# Minibinder substitutions against a bacterial cupin domain-containing protein

The target is a cupin domain-containing protein from bacteria.

Target sequence: MGVVHKHQGQQGANDWSGVDKQPYSKGGAVGGSVRVVIGPDDGANNFSVRYFEIEPGGQSSFDRHPHDHGIYILRGRAKVLIGWDVHDVGPGDVVYIAPNEQHQFESVGEEPLGFLCVVPPKEDAQEPADG

Starting minibinder: QSLLELFVEKAEEGMTDISGFRDVALAYMKEKYEEEGVSQEALLKEYYEAMKEVSREYLGEEKAKLYEEEGEFDV

This is the structural model for those sequences.
């Protein structure tokens, strides 16, 4: 069954009904929080959508994964490392990170960096891809 | 020279910011990857171990905890 998580944030903040804020502190992350806005609790089998927020001067973990990432920047500004190159991004920008490509986000603006991150499910991502 | 030895040199020169150490590490890791064929997995492991140690010895317990704790989420 489909679901709507209504946006409930105020004054630029982002929050959604039925979606809990959780700590994001893995592997050198600073000033981070995460919300699983669409995921297993909704019955989603083919992807997850997570909202990460990183305070000014903070950063995500420096990592790489076997899956790719689709990212949409909702607020704030970042320097994003993809592979060996750093890119400046801001609201409205989209970022693709390939499988096994190392990456890290650094929040560099005056307001928190907030972005949606779409990933496949871990072990259940065995379905055939479109060509 | 190991990444930790390089980090210690930078810390003794006054470097205190995590992104500064990351930038130093990127140059080191890129050279090892491209010129010596060291795997990215091994280089990331060396990075985290070096960050953990330089943080514990030079940057304080708050920063050291960033590299010692496991979380449920990754980007």
């Amino acid at each position: 069954m489909g679901v709507v998580h209504k946006h409930q944030g105020q004054q630029g903040a982002n929050d959604w009904s039925g979606v809990d804020k959780q700590p994001y502190s893995k592997g050198g992350a600073v000033g981070g929080s995460v919300r699983v806005v669409i995921g297993p609790d909704d019955g989603a089998n083919n992807f997850s959508v997570r909202y990460f927020e990183i305070e000014p001067g903070g950063q995500s973990s420096f990592d790489r994964h076997p899956h790719d990432h689709g990212i949409y920047i909702l607020r704030g500004r970042a320097k994003v490392l993809i592979g060996w190159d750093v890119h400046d991004v801001g609201p409205g920008d989209v970022v693709y990170i390939a499988p096994n490509e190392q990456h890290q986000f650094e929040s560099v603006g005056e307001e928190p960096l907030g972005f949606l991150c779409v990933v496949p499910p871990k072990e259940d991502a065995q379905e055939p891809a479109d060509g | 020279q190991s990444l930790l030895e390089l980090f210690v040199e930078k810390a003794e020169e006054g470097m205190t910011d995590i992104s500064g150490f990351r930038d130093v590490a990127l140059a080191y890791m890129k050279e090892k990857y491209e010129e010596e064929g060291v795997s990215q997995e091994a280089l990331l492991k060396e990075y985290y171990e070096a960050m953990k140690e330089v943080s514990r010895e030079y940057l304080g317990e708050e920063k050291a905890k960033l590299y010692e704790e496991e979380g449920e989420f990754d980007v």

All structures and effects on binding described here are computed predictions, not laboratory measurements.

## Tyr48→Ser

With the binder substitution Tyr48→Ser, predicted affinity falls below that of the starting design. The tyrosine, on helix 3, rests against target Gly27 and Phe62 and hydrogen-bonds to their backbones. Serine is probably too short to do either, and the variant has no reliable bound position. The starting design remains the current lead.

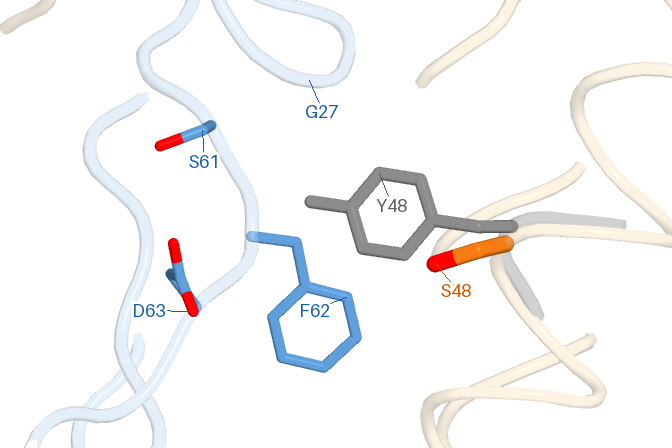
Tyr48→Ser overlaid on the earlier pose, with the old side chain gray, the new one orange, and target Gly27, Ser61, Phe62 and Asp63 blue. Dashes in these pictures mark polar contacts in a single prediction; the text follows the consensus of the predictions, so the two can differ.

## Leu26→Lys and Leu44→Gln

Pairing Leu26→Lys with Leu44→Gln is computed to be unfavorable. Leu26 on helix 2 contacts target Phe62, Leu81 and Trp84, while Leu44 on helix 3 contacts target Phe62 and Arg64. The variant's placement is uncertain. Polar side chains may suit this largely hydrophobic surface poorly, but the two effects cannot be separated.

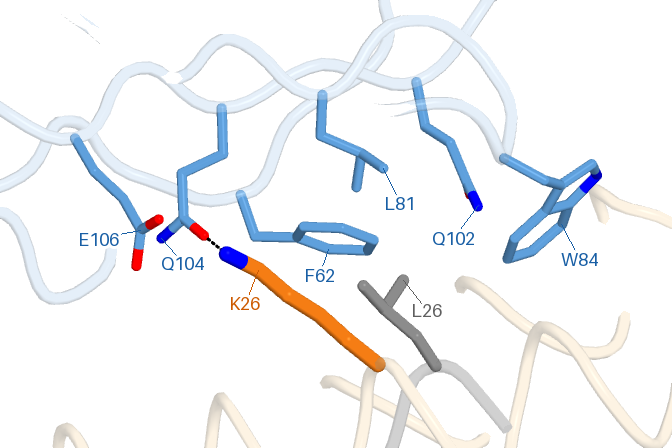
Leu26→Lys beside target Phe62, Leu81 and Trp84.

## Phe7→Leu

Predicted binding is weaker with Phe7→Leu. Phe7, on helix 1, has no consistent contact with the target, so contacts do not explain the result or the variant's uncertain placement. The ring may support the binder's own fold.

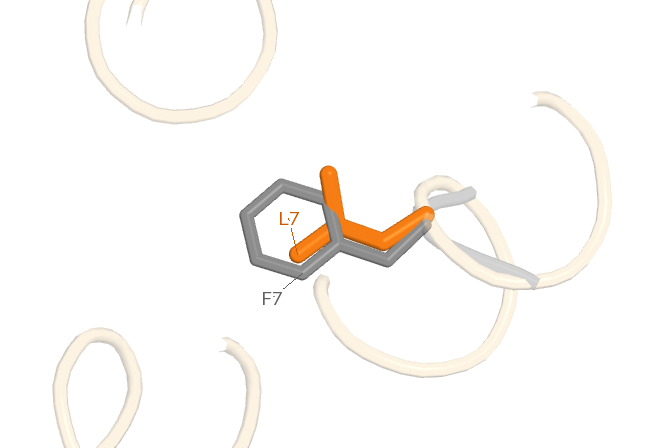
Phe7→Leu overlaid on the earlier pose, with no target residue near enough to draw.

## Met29→Leu

Met29→Leu leaves predicted affinity essentially unchanged. Either side chain reaches from helix 2 to target Phe62 and Trp84, suggesting that leucine is an adequate hydrophobic substitute. Elsewhere, binder Tyr67 gains a hydrogen bond to target Gln59 and binder Arg22 loses one to target Gln104, among other changes. The substitution is not kept.

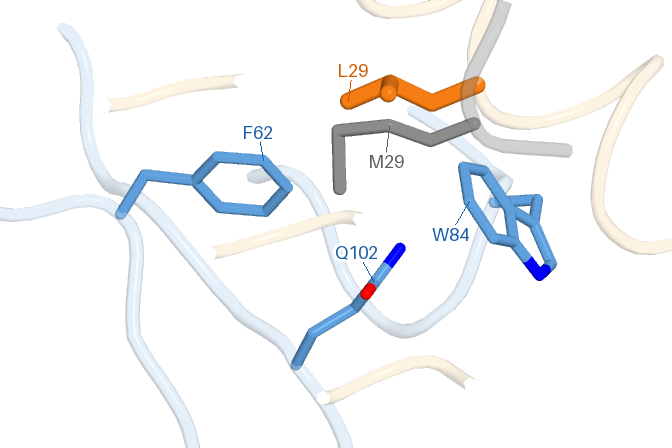
Met29→Leu with target Phe62, Trp84 and Gln102.

## Ser19→Lys and Leu66→Met

The predicted effect of Ser19→Lys with Leu66→Met is neutral. On helix 2, Ser19 only grazes target Gln59 and Glu106, whereas lysine forms a salt bridge with that glutamate. On helix 4, methionine trades leucine's packing against target Val30 for Gly28, and backbone hydrogen bonding extends from target Gly28 to include Gly27. These new contacts bring no net predicted gain, and the current lead stays.

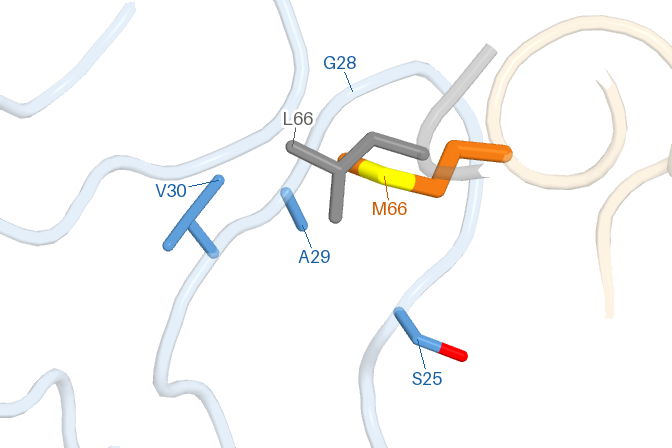
Leu66→Met near target Ser25, Gly28, Ala29 and Val30.

## Leu66→Thr and Tyr67→Leu

Predicted affinity falls sharply with Leu66→Thr plus Tyr67→Leu. The original helix 4 pair holds the target loop containing Gly27, Gly28 and Val30, and the variant cannot be placed with confidence. Threonine's low helix propensity or the loss of a flat ring against the glycines could be responsible.

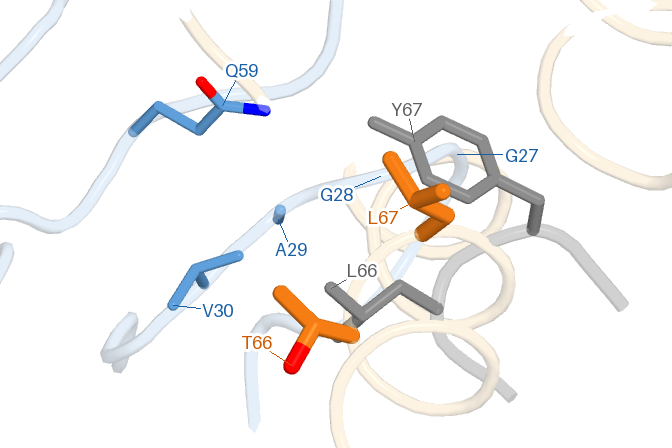
Leu66→Thr and Tyr67→Leu overlaid on the earlier pose, near target Gly27, Gly28, Val30 and Gln59.

## Tyr67→Met and Phe73→Tyr

Together, Tyr67→Met and Phe73→Tyr have a negative predicted effect. Tyr67 lies against target Gly27 and Gly28, and Phe73, in the binder's terminal loop, against target Gln22, Val34 and Val36. No dependable pose emerges. Removing one ring, or adding a hydroxyl to the other near the valines, might each be costly.

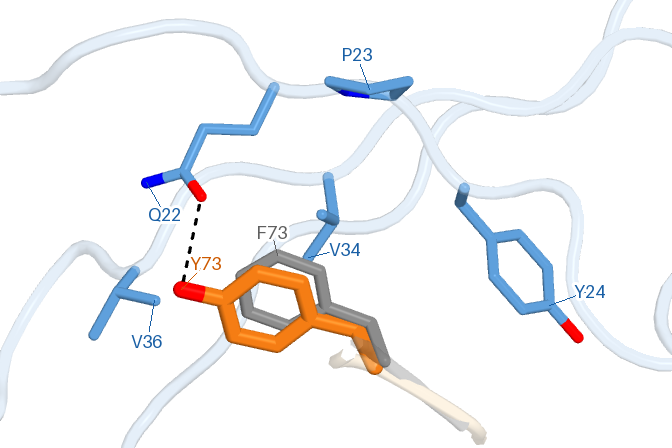
Phe73→Tyr among target Gln22, Tyr24, Val34 and Val36.

## Tyr47→Asp

Tyr47→Asp is computed to be highly unfavorable. This helix 3 tyrosine leans on target Phe62, and with aspartate the binder's position becomes uncertain. A short, charged side chain is probably a poor replacement for aromatic packing.

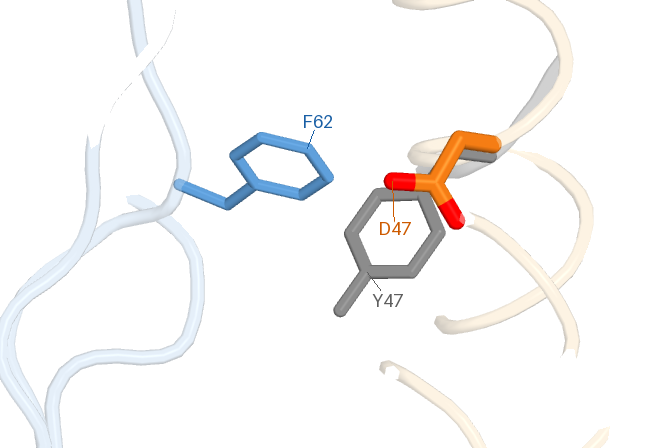
Tyr47→Asp overlaid on the earlier pose beside target Phe62.

## Leu66→Ala

Predicted binding holds about level with Leu66→Ala, which is not carried forward. Alanine keeps the backbone hydrogen bond to target Gly28 and packs there instead of on Val30, while binder Leu26 loses contact with target Trp84. The backbone at position 66 appears to matter more than leucine's bulk.

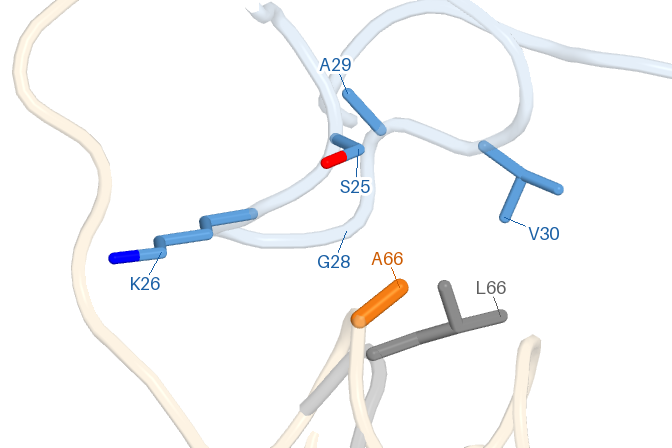
Leu66→Ala near target Gly28, Ala29 and Val30.

## Gln40→Gly

Gln40→Gly lowers predicted affinity. Gln40 on helix 3 lies against target Arg64, whereas the glycine variant lacks a well-defined pose. Glycine removes the contacting side chain and may also loosen the helix.

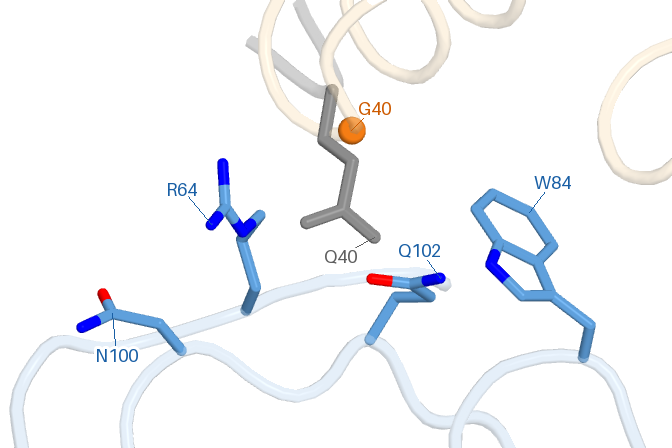
Gln40→Gly with target Arg64, Trp84, Asn100 and Gln102.

## Leu26→Val

Leu26→Val raises predicted affinity, and this variant becomes the current lead. Leucine touches target Phe62, Leu81 and Trp84, while valine in this model touches only Leu81. The gains lie elsewhere: binder Gln40 meets target Trp84, binder Glu69 forms a backbone hydrogen bond with target Gly27, and binder Glu72 forms a salt bridge with target Lys26. A smaller hydrophobic residue may let the rest of the binder settle better.

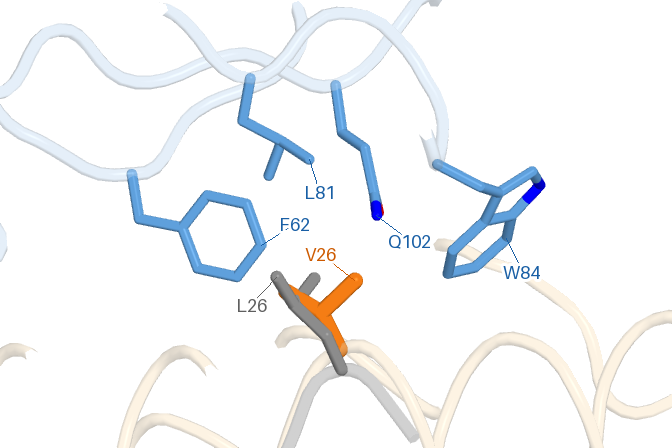
Leu26→Val facing target Phe62, Leu81 and Trp84.

## Leu66→Trp and Gly71→Leu

Adding Leu66→Trp and Gly71→Leu to the current lead weakens predicted binding. Tryptophan contacts target Val30 and Gly58 but gives up backbone hydrogen bonds to target Gly27 and Gly28. In the binder's loop, Gly71 skims target Lys26, Gly27, Ser61 and Asp63, while leucine skims only Ser61.

The binder shifts, gaining polar contacts with target Lys79 and Arg64 but losing the hydrogen bond from its Tyr48 to target Gly27. Extra bulk at either position may displace it from this glycine-rich loop.

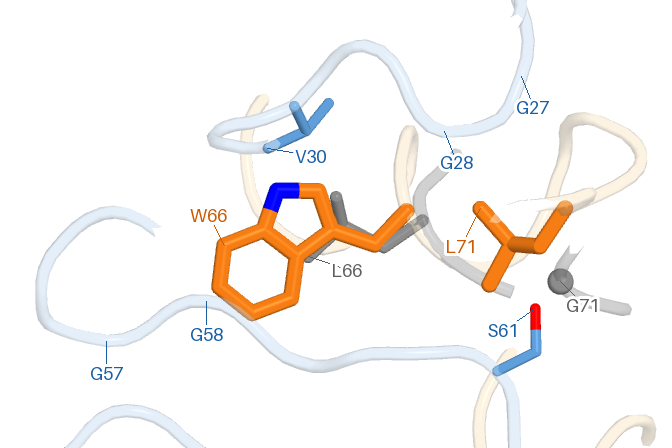
Leu66→Trp and Gly71→Leu, with the old binder overlaid on the new pose, near target Gly27, Gly28, Val30, Gly58 and Ser61.

## Glu69→Asp

The predicted effect of Glu69→Asp is positive, so it joins Val26 in the current lead. This loop residue keeps its backbone hydrogen bond to target Gly27, but both it and binder Glu72 lose their salt bridges to target Lys26. Meanwhile, binder Leu44 and Tyr48 gain packing against target Asp63 and Phe62, respectively. Better seating of helix 3 may outweigh the losses, though the contacts give no clear explanation.

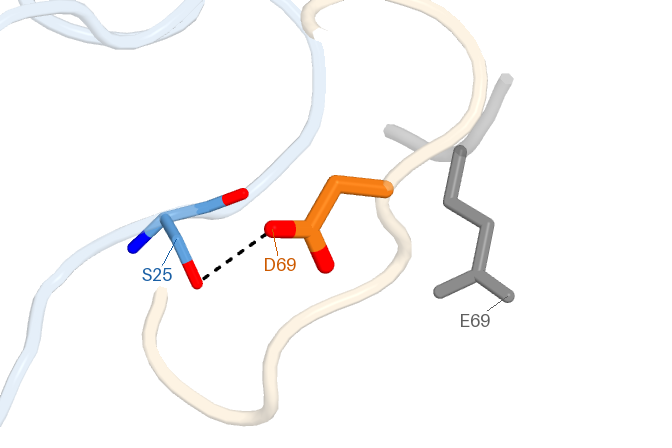
Glu69→Asp near target Ser25, with the old binder overlaid on the new pose.

## Arg22→Ile

Predicted affinity falls with Arg22→Ile. From helix 2, arginine lies against target Phe62, hydrogen-bonds to Gln104 and forms a salt bridge with Glu106. Isoleucine merely touches target Gln104, suggesting that this site rewards both reach and a charged tip.

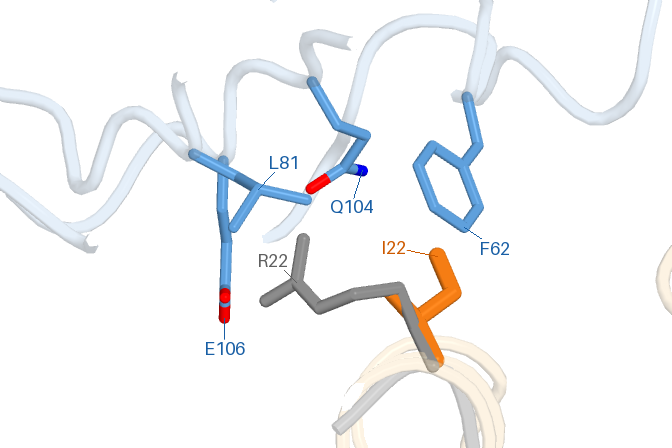
Arg22→Ile with target Phe62, Gln104 and Glu106.

## Gln40→Asp

Gln40→Asp has a strongly negative predicted effect. In the current lead, glutamine contacts target Arg64 and Trp84. Although aspartate could in principle pair with the arginine, the variant yields no trustworthy pose. Taken with the glycine result, this suggests that glutamine's length matters.

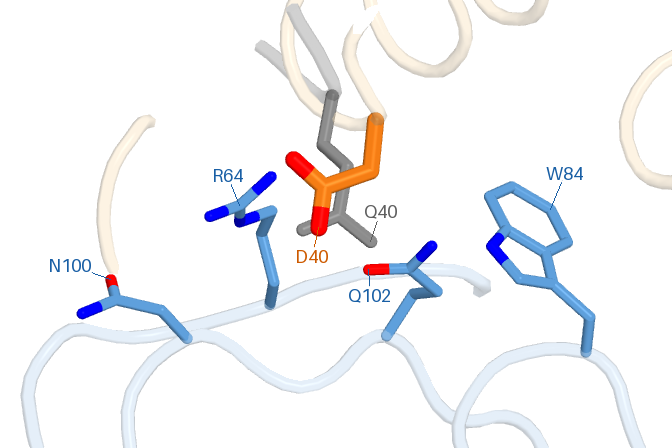
Gln40→Asp beside target Arg64 and Trp84.

## Val26→Ile

Predicted binding is much weaker with Val26→Ile. In the current lead, valine contacts target Phe62 and Trp84 as well as Leu81, while the isoleucine variant has no clear placement. A tight fit is plausible, but the contacts do not explain so large a cost for one added carbon, particularly as the starting design accommodates leucine.

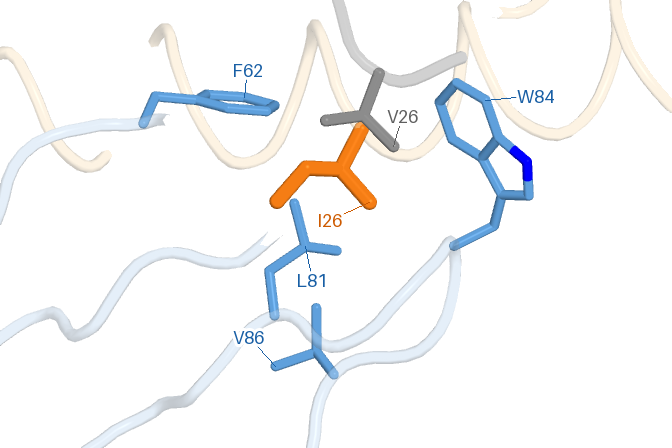
Val26→Ile among target Phe62, Leu81, Trp84 and Val86.

## Val26→Phe

With Val26→Phe, predicted affinity drops steeply. The ring still meets target Phe62 and Leu81 but contacts Gln104 instead of Trp84. Binder Arg22 loses its packing on target Phe62, and binder Ile18 and Leu44 lose theirs on target Gln59 and Asp63, respectively. The large side chain seems to disturb the surrounding interface.

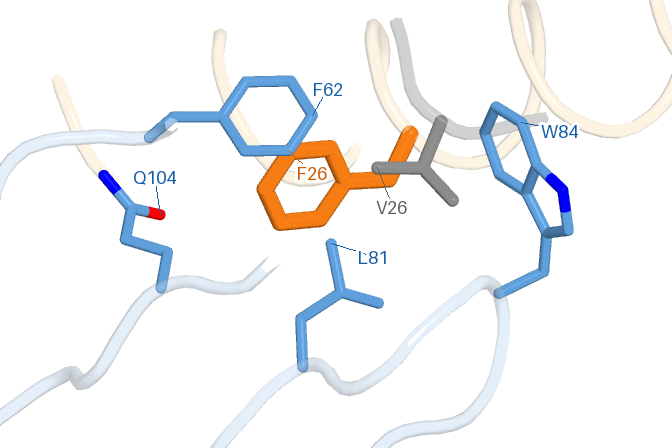
Val26→Phe with target Phe62, Leu81, Trp84 and Gln104.

## Ile18→Leu and Asp74→Ser

Combining Ile18→Leu and Asp74→Ser is computed to be favorable, and both enter the current lead. Position 18 on helix 2 contacts target Gln59 before and after. In the terminal loop, Asp74 forms a salt bridge with target Lys26 but sits near the like-charged target Asp63. Serine gives up the bridge, keeps the backbone hydrogen bond to target Arg50 and hydrogen-bonds to target His65.

Binder Val75 also gains a backbone hydrogen bond to target Asp63 and packing against His103. Relief of charge repulsion is a plausible cause, although neither substitution is tested alone.

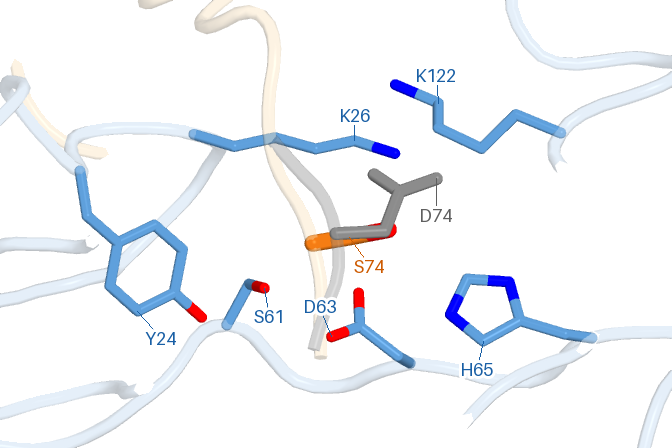
Asp74→Ser near target Lys26, Asp63 and His65.

## Ile18→Leu, Leu26→Val, Glu69→Asp and Asp74→Ser together

The best design overall carries these four substitutions. Its predicted binding is much stronger than the starting design's, and its interface is modelled with confidence.

Final sequence: QSLLELFVEKAEEGMTDLSGFRDVAVAYMKEKYEEEGVSQEALLKEYYEAMKEVSREYLGEEKAKLYEDEGEFSV

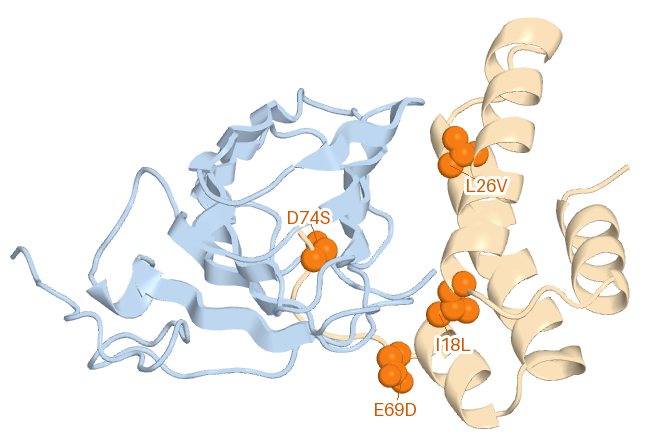
The whole final complex, with the target pale blue, the binder pale orange and side chains that differ from the start as orange spheres.

## What the predictions favor against this target

The predictions favor hydrophobic and aromatic cover over target Phe62, Leu81 and Trp84, supplied by binder Val26, Met29, Tyr33, Leu44, Tyr47 and Tyr48. Position 26 does best with compact valine, while position 29 accepts methionine or leucine. At the edge of this patch, long polar side chains are preferred: binder Arg22 for target Gln104 and Glu106, and binder Gln40 for target Arg64.

Target Gly27 and Gly28 are held by binder Tyr48, Tyr67 and the backbones of positions 66 and 69. Position 66 tolerates alanine, and position 69 does better with aspartate than glutamate. In the binder's tail, Phe73 covers target Val34 and Val36, and Val75, never varied, sits among target Tyr24, Phe52, Phe105 and Phe115. A small, neutral polar residue at binder position 74 appears to suit the area near target Asp63, though the evidence comes from a paired change.

In the binder, the predictions argue against enlarging Val26, shortening Arg22 or Gln40, replacing Tyr47 or Tyr48 with small polar residues, and exchanging Phe7 for leucine. Paired substitutions also suggest caution about removing the Tyr67 ring or adding bulk at positions 66 and 71.